Biochemist: The target is a DUF6673 family protein from Eubacteriales, possibly just one domain of it: MAIIKINEVEFEYNALDAAAVEKTETAMDKVIAEASEIKADKSLKLSQAIRAICGTVFECFNALFGEGTDKKVFGESCDMGKALDAFGQLTNQIKTANAGIEVESIVQKYMPNRQQRRAGKK

The starting nanobody, numbered sequentially, is: EVKLVESGGGLVQPGGSLRLSCAASGSDVYLYSMGWYRQTPGKQRDLVADIARKGIIIYGDSVKGRFTISRDNTKNTVYLQMNSLKPEDTAVYYCYGVDRDYDRYWGQGTQVTVSS

Predicted starting complex, target first:
């Protein structure tokens, strides 16, 4: 389990669980895709675009960590800079946790090969 | 303003199936995400499934592999096929949609009861 910490709120993330990893990747992809769509929508006033961008991030946190998580992280704030910064912190910490998973090293720990058995005898 | 109308709830035995649908109506309806939450008494609403307009799908952990969400953007309608139902799936299921301002709209809720 990795600990993800955003604005003094901590979350657990299991980078060894395929379902957890897939859900997290998909939720982050959704933010990126919807933010791009909002940016392209020239009919939105700035205040509408800010609320929509924040909303994509709020829904991402709620989808990953449970309904109400956005209130824990952001309070009543609807600030695009803070929301995007928190999303950036999330993506960086997920990337770091995933990069720390070395499948070969983990498999070797539980299923050592002949070279490891010989090295361990020496 | 968006109005969501749900249908398809009911009573079913364990192992059974139900299909929920939810149609959005109103002037200039454009929804980024549509999906379903569920709630048991005394608990927070839990995400069941969410489907983005471009097809990105997020499932809640307890339903993945058993439930399938889909949407028809021309009808502004979302569907939830629920298979291999368990007593733990008993809840009020709420459809939701998110408009261009990312304002959330909720349906009235439909009861799903999984019981022998």
């Amino acid at each position: 389990m990795a600990i993800i910490k955003i604005n003094e709120v901590e979350f657990e993330y299991n980078a060894l669980d395929a379902a957890a990893v897939e859900k997290t990747e998909t939720a982050m992809d959704k933010v990126i895709a919807e933010a791009s769509e909002i940016k392209a929508d020239k009919s939105l006033k700035l205040s509408q675009a800010i609320r929509a961008i924040c909303g994509t991030v709020f829904e991402c946190f709620n989808a990953l960590f449970g309904e109400g998580t956005d209130k824990k992280v952001f309070g009543e704030s609807c600030d695009m800079g803070k929301a995007l910064d928190a999303f950036g912190q999330l993506t960086n910490q997920i990337k770091t946790a995933n990069a720390g998973i070395e499948v070969e090293s983990i498999v070797q720990k539980y299923m050592p090969n002949r070279q490891q058995r010989r090295a361990g005898k020496k | 303003e968006v109005k969501l109308v749900e249908s398809g709830g009911g009573l079913v035995q364990p192992g059974g199936s139900l299909r929920l649908s939810c149609a959005a109506s109103g002037s200039d309806v454009y929804l980024y995400s549509m999906g379903w939450y569920r709630q048991t008494p005394g608990k927070q609403r839990d995400l069941v499934a969410d489907i983005a307009r471009k097809g990105i799908i997020i499932y809640g952990d307890s339903v993945k592999g058993r439930f399938t969400i889909s949407r028809d953007n021309t009808k502004n309608t979302v569907y939830l096929q629920m298979n291999s139902l368990k007593p733990e799936d008993t809840a009020v299921y709420y459809c939701y949609g998110v408009d261009r301002d990312y304002d959330r709209y909720w349906g009235q809720g439909t009861q799903v009861t999984v019981s022998s």

Structural biologist: All structures and binding effects here are inferred by computation rather than observed.

Biochemist: In the first trial, does changing Asp50 to Ile in CDR2 and Tyr102 to Phe in CDR3 make the binder stickier?

Structural biologist: No, it is predicted to be far less sticky. Asp50 normally forms a salt bridge with target Lys30, and Tyr102 hydrogen-bonds to target Glu34. Neither replacement can do that polar chemistry, but the variant has no reliable pose, and I can't divide the blame.

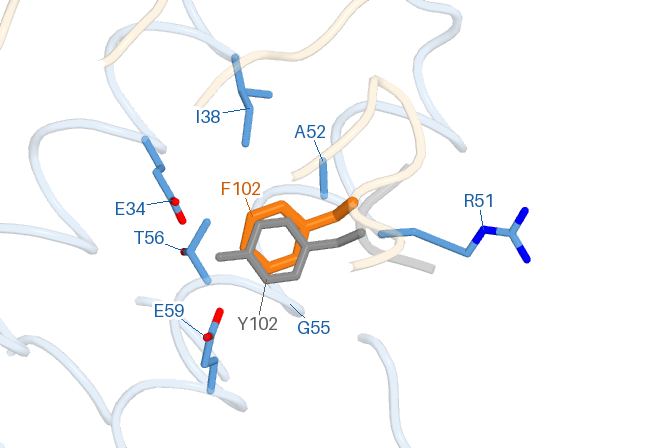
Tyr102 to Phe near target Glu34, Ala52 and Glu59, with the old side chain gray, the new one orange and target residues blue. In every panel, a dashed line is a polar contact in that particular model; the text goes by what most predictions agree on, which may be fewer bonds.

Biochemist: What's the binding verdict on Lys54 to Arg in CDR2, with Tyr102 to Val?

Structural biologist: Unfavorable: much weaker predicted binding, with no clear placement. Lys54 only grazes target Glu37, whereas Tyr102 lies against target Glu34, Ala52, Gly55, Thr56 and Glu59. Valine is probably too short to cover that helical surface, though this pair doesn't isolate it.

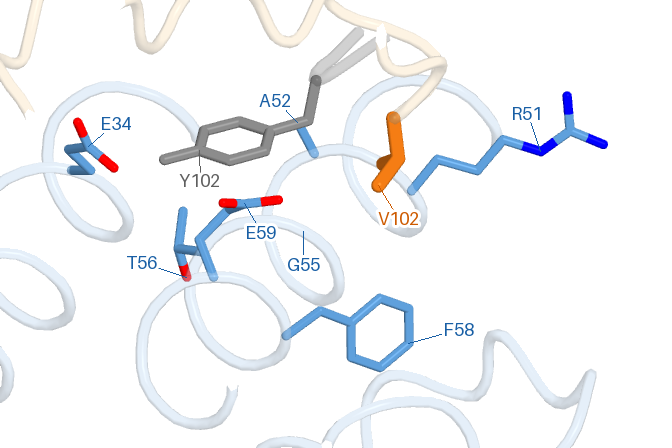
Tyr102 to Val near target Ala52, Gly55, Thr56 and Glu59.

Biochemist: How's binding affected by Ile56 to Asp, in CDR2?

Structural biologist: Very negatively, in the prediction. Ile56 rests against target Lys30, and the variant finds no convincing pose. An acid beside a lysine sounds attractive, but much of lysine's side chain is hydrocarbon, which may prefer a nonpolar neighbor.

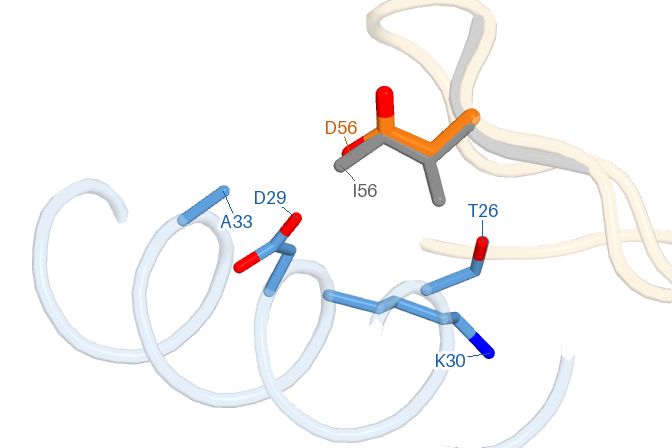
Ile56 to Asp, laid onto the earlier design's pose, near target Thr26, Asp29 and Lys30.

Biochemist: Does Asp50 to Tyr make it stickier?

Structural biologist: No, far less sticky by prediction. This change alone leaves the binder without a dependable pose. It removes the charge that pairs with target Lys30 and adds a bulky ring, and either could be responsible.

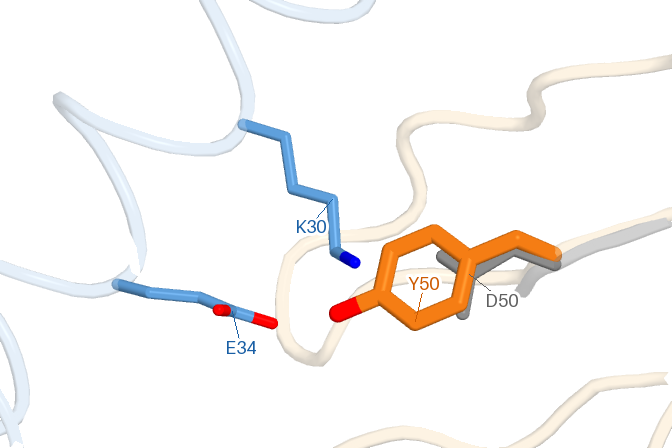
Asp50 to Tyr, laid onto the earlier design's pose, near target Lys30 and Glu34.

Biochemist: What's the verdict on Ile57 to Thr, in CDR2?

Structural biologist: Favorable: stronger predicted binding, making this the best design so far. Either side chain only brushes target Thr26. The binder's Ile56 now packs against that threonine, while its Asp50 sits near the like-charged target Glu59. These mixed shifts don't clearly explain the gain.

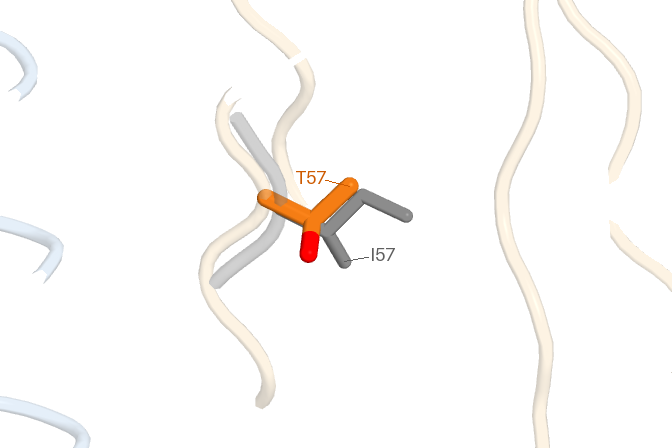
Ile57 to Thr, with no target residue close enough to be drawn.

Biochemist: How's binding affected by Ser33 to Lys in CDR1, with Tyr96 to Asn in CDR3?

Structural biologist: Very negatively, with no trustworthy pose predicted. Ser33 hydrogen-bonds to target Lys30 and Glu34, while Tyr96 hardly meets target Glu59. A lysine might crowd and repel target Lys30, but losing the tyrosine could also matter.

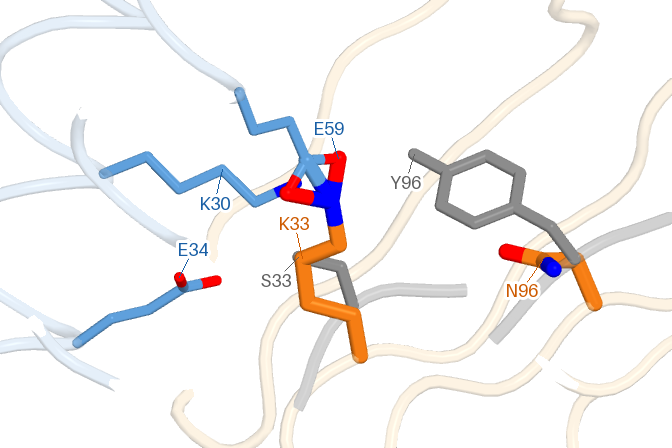
Ser33 to Lys and Tyr96 to Asn near target Lys30, Glu34 and Glu59.

Biochemist: Is the binder stickier with Tyr102 to Phe alone?

Structural biologist: No, it is modelled as less sticky. The ring still covers target Ala52, Gly55, Thr56 and Glu59, but both the hydrogen bond and the packing with target Glu34 disappear. That suggests the hydroxyl contributes something the ring cannot supply.

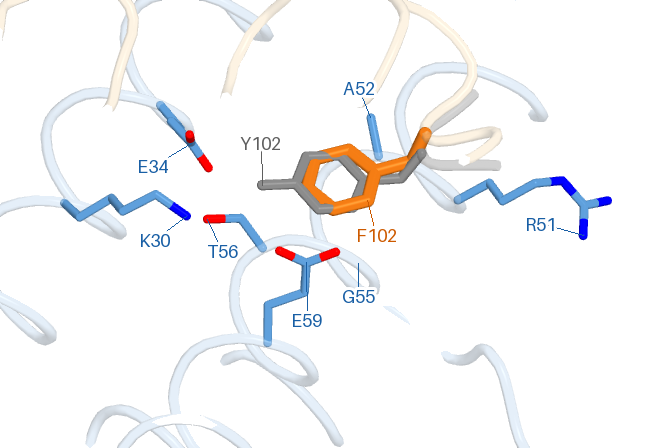
Tyr102 to Phe near target Glu34, Ala52, Gly55, Thr56 and Glu59.

Biochemist: And the verdict on Tyr102 to Glu?

Structural biologist: Unfavorable: much weaker computed binding, and no settled pose. Glutamate gives up the ring's broad packing and would put a negative charge near target Glu34 and Glu59, which probably repel it.

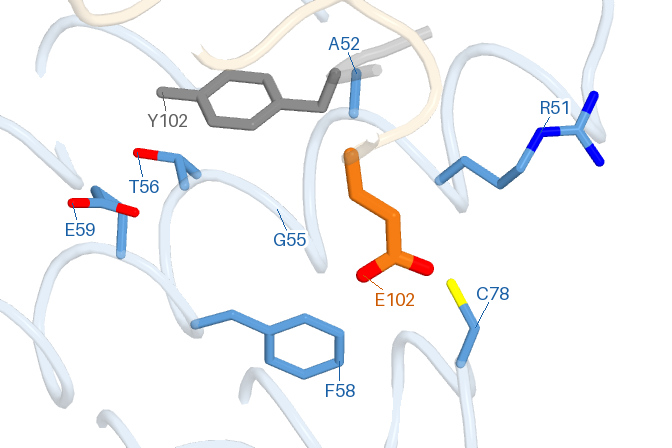
Tyr102 to Glu near target Ala52, Gly55, Thr56 and Glu59.

Biochemist: How's binding affected by Arg100 to Ile, in CDR3?

Structural biologist: Very negatively, as modelled. Isoleucine keeps the packing on target Leu44 but loses the salt bridge to Asp41 and the hydrogen bond to Ser43 in the same target loop. The binder's Tyr32 gains contact with target Ala52, but its Tyr37 loses a hydrogen bond to target Glu67, and its Asp101 and Tyr102 lose some packing. Arginine's charged tip seems to anchor this region.

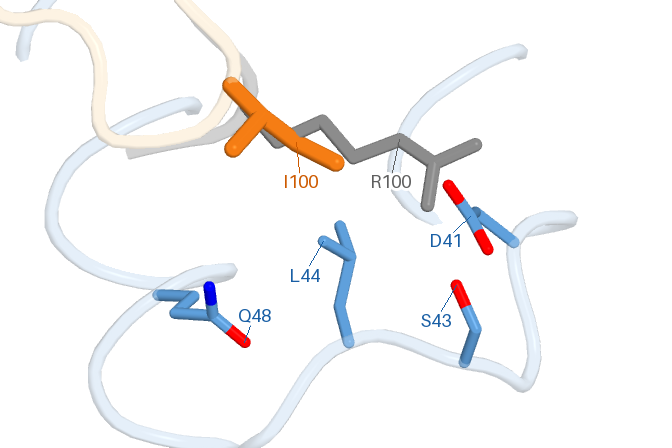
Arg100 to Ile near target Asp41, Ser43 and Leu44.

Biochemist: Does Ile56 to Leu, with Asp101 to Gly in CDR3, make it stickier?

Structural biologist: No, about equally sticky in the prediction, so neither change is kept. Leucine matches isoleucine's packing on target Thr26, Asp29 and Lys30. Glycine gives up the hydrogen bond to target Gln48 and the salt bridge to target Arg51, and the binder's Arg104 loses its bridge to target Glu67. Asp101 looks dispensable, unless the leucine compensates.

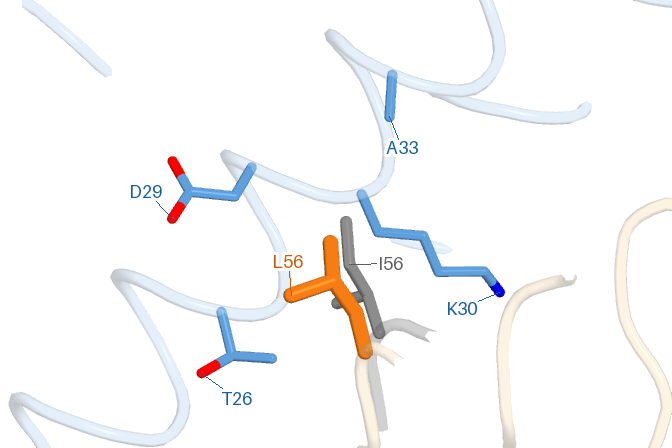
Ile56 to Leu near target Thr26, Asp29 and Lys30.

Biochemist: What's the verdict on Ala52 to Tyr and Ile56 to Thr, both in CDR2?

Structural biologist: Unfavorable: far weaker predicted binding, with an uncertain pose. Both original residues pack against target Lys30. Tyrosine may be too large there, and threonine offers less nonpolar surface, but their effects can't be separated.

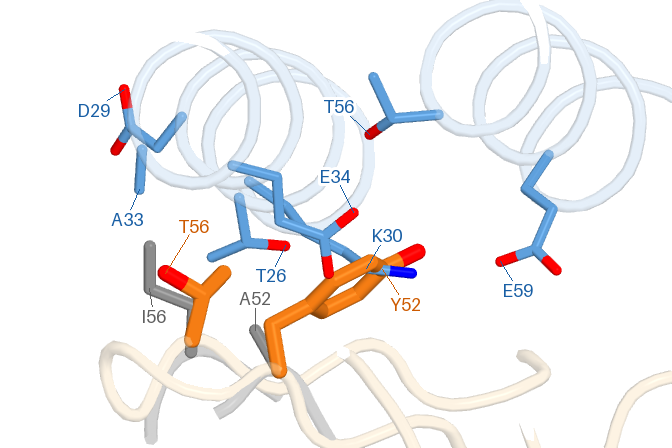
Ala52 to Tyr and Ile56 to Thr, laid onto the earlier design's pose, near target Thr26, Lys30 and Glu34.

Biochemist: How's binding affected by Ser33 to His?

Structural biologist: Very negatively; the prediction yields no reliable pose. Histidine can form hydrogen bonds, but probably can't fit where serine reaches target Lys30 and Glu34. Crowding would fit the earlier lysine variant too.

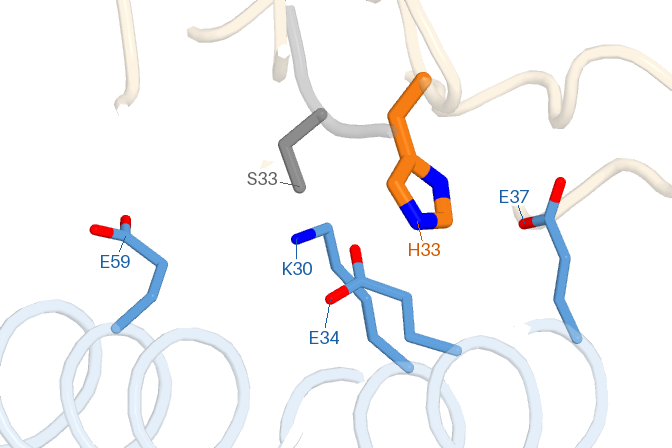
Ser33 to His near target Lys30, Glu34 and Glu37.

Biochemist: Does Tyr32 to Arg in CDR1, with Arg104 to Lys in CDR3, make it stickier?

Structural biologist: Yes, stickier by prediction, and this becomes the best design so far. Tyr32 packs on target Glu37 and Ile38; arginine keeps the Ile38 contact and adds a salt bridge to target Asp41. Lys104 retains the bridge to target Glu59 but not Glu67. The binder's Lys54 now pairs with target Glu37 and its Gln44 bonds to target Glu67's backbone, while its Tyr30 and Tyr37 lose hydrogen bonds. Added positive charge plausibly suits this acidic stretch, though neither change is isolated.

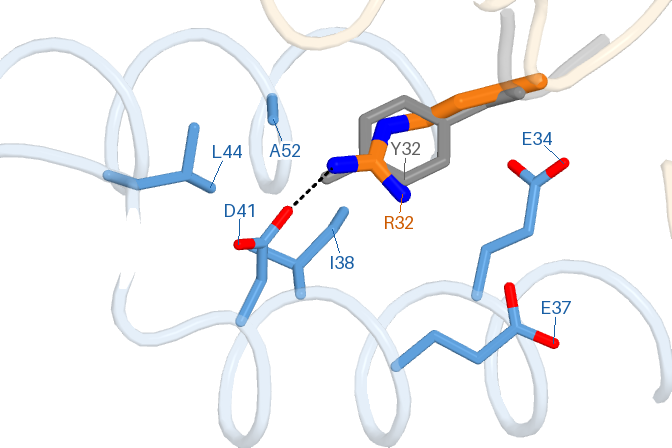
Tyr32 to Arg near target Glu37, Ile38 and Asp41.

Biochemist: What's the verdict on Asp50 to Tyr with Tyr102 to Ser?

Structural biologist: Unfavorable: much weaker expected binding, and no credible pose. The charge facing target Lys30 is gone, as is the ring covering target Ala52 and Gly55. Serine has a hydroxyl but lacks tyrosine's reach. Still, Asp50 to Tyr is damaging alone, so this says little about serine.

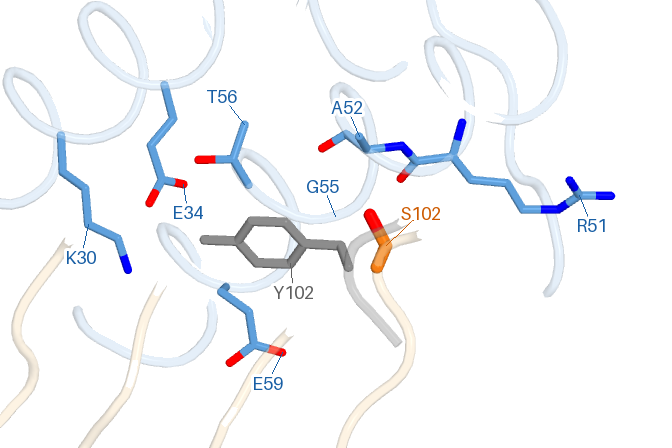
Tyr102 to Ser, laid onto the earlier design's pose, near target Glu34, Ala52 and Glu59.

Biochemist: How's binding affected by Val98 to Leu and Asp101 to Tyr, both in CDR3?

Structural biologist: Positively, in the model, so both carry forward in the best design so far. Val98 has no lasting target contact, whereas leucine reaches target Glu59. Asp101 by now only packs on target Gln48, and tyrosine covers target Leu44 as well. The binder's Arg45 also gains a backbone hydrogen bond with target Glu67, and its Ile58 meets target Lys30, while its Ala52 and Ile56 lose some packing. Fuller surface coverage may explain the gain, but the credit stays with the pair.

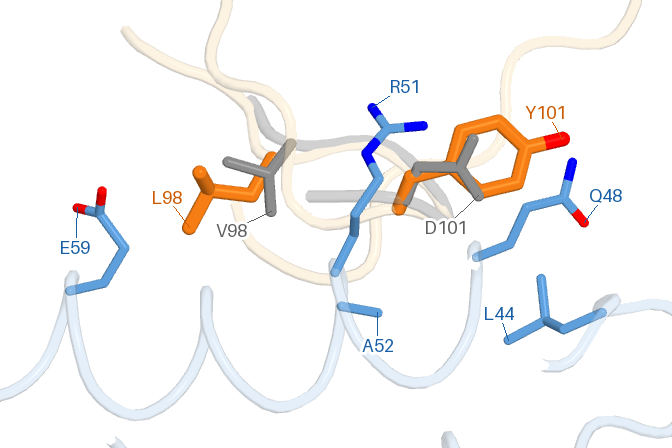
Val98 to Leu and Asp101 to Tyr near target Leu44, Gln48 and Glu59.

Biochemist: Does Asp103 to Asn, in CDR3, make it stickier?

Structural biologist: No, about equally sticky as computed, and it isn't kept. The salt bridge to target Arg51 goes, while the binder's Tyr37 gains a hydrogen bond to target Ala63's backbone. Either the bridge adds little or the new bond offsets its loss.

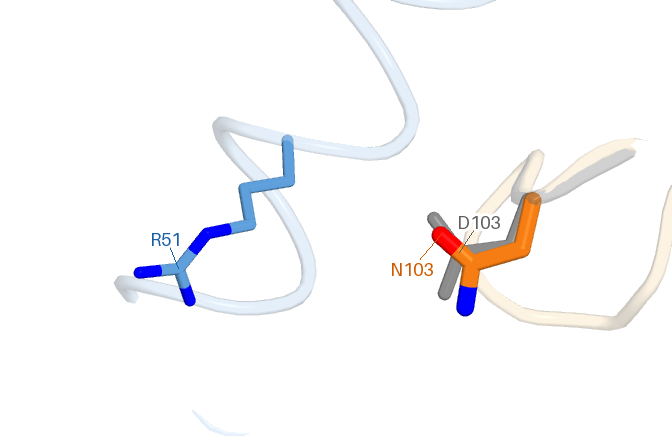
Asp103 to Asn near target Arg51.

Biochemist: What's the verdict on Arg32 to Lys with Tyr101 to Lys?

Structural biologist: Unfavorable: weaker predicted binding. Neither lysine holds a steady contact, so the links to target Ile38, Asp41, Leu44 and Gln48 from these positions vanish. The binder's Ile56 and Ile58 also slip off target Lys30. Positive charge alone seems insufficient, though either change could dominate.

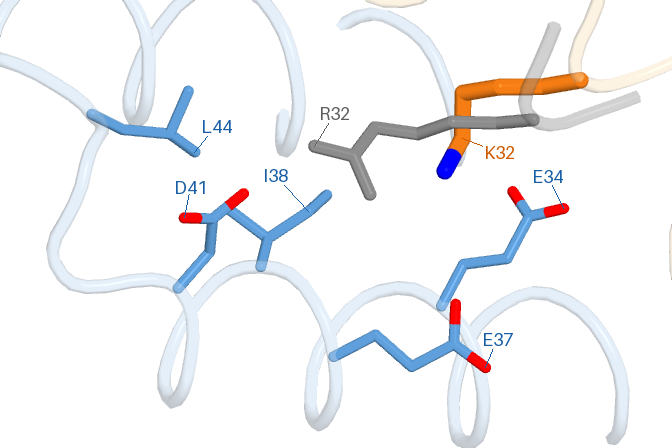
Arg32 to Lys near target Glu37, Ile38 and Asp41.

Biochemist: Which design comes out best overall?

Structural biologist: The one combining Tyr32 to Arg, Ile57 to Thr, Val98 to Leu, Asp101 to Tyr and Arg104 to Lys. It is predicted to bind far better than the start, with a confidently modelled interface: EVKLVESGGGLVQPGGSLRLSCAASGSDVYLRSMGWYRQTPGKQRDLVADIARKGITIYGDSVKGRFTISRDNTKNTVYLQMNSLKPEDTAVYYCYGLDRYYDKYWGQGTQVTVSS

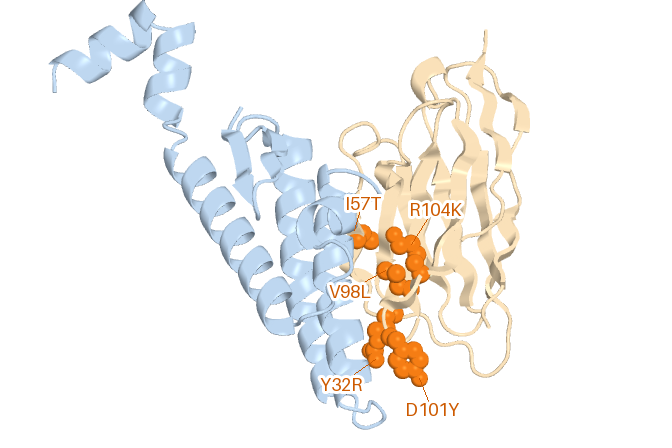
The whole final complex, with the target pale blue, the binder pale orange and side chains that differ from the start as orange spheres.

Biochemist: So what does this target want from a binder?

Structural biologist: Around target Lys30, the predictions favor an acid at binder position 50, a small serine at 33 and a branched hydrocarbon at 56. At binder position 102 they favor tyrosine, its ring lying over target Ala52 and Gly55 and its hydroxyl reaching target Glu34. Target Asp41 is best met by arginine at binder position 100, joined in the best design by Arg32.

The binder's Lys54 and Lys104 pair with target Glu37 and Glu59, and its framework Asp61 and Lys64 with target Lys23 and Glu22. Its Leu98 and Tyr101 add packing, though their support comes only as a pair, and position 103 tolerates losing its charge.

The predictions argue against bulk at binder position 33, trading the acid at 50 for a ring, an acid at 56 or 102, and removing either Tyr102's hydroxyl or Arg100's charged tip.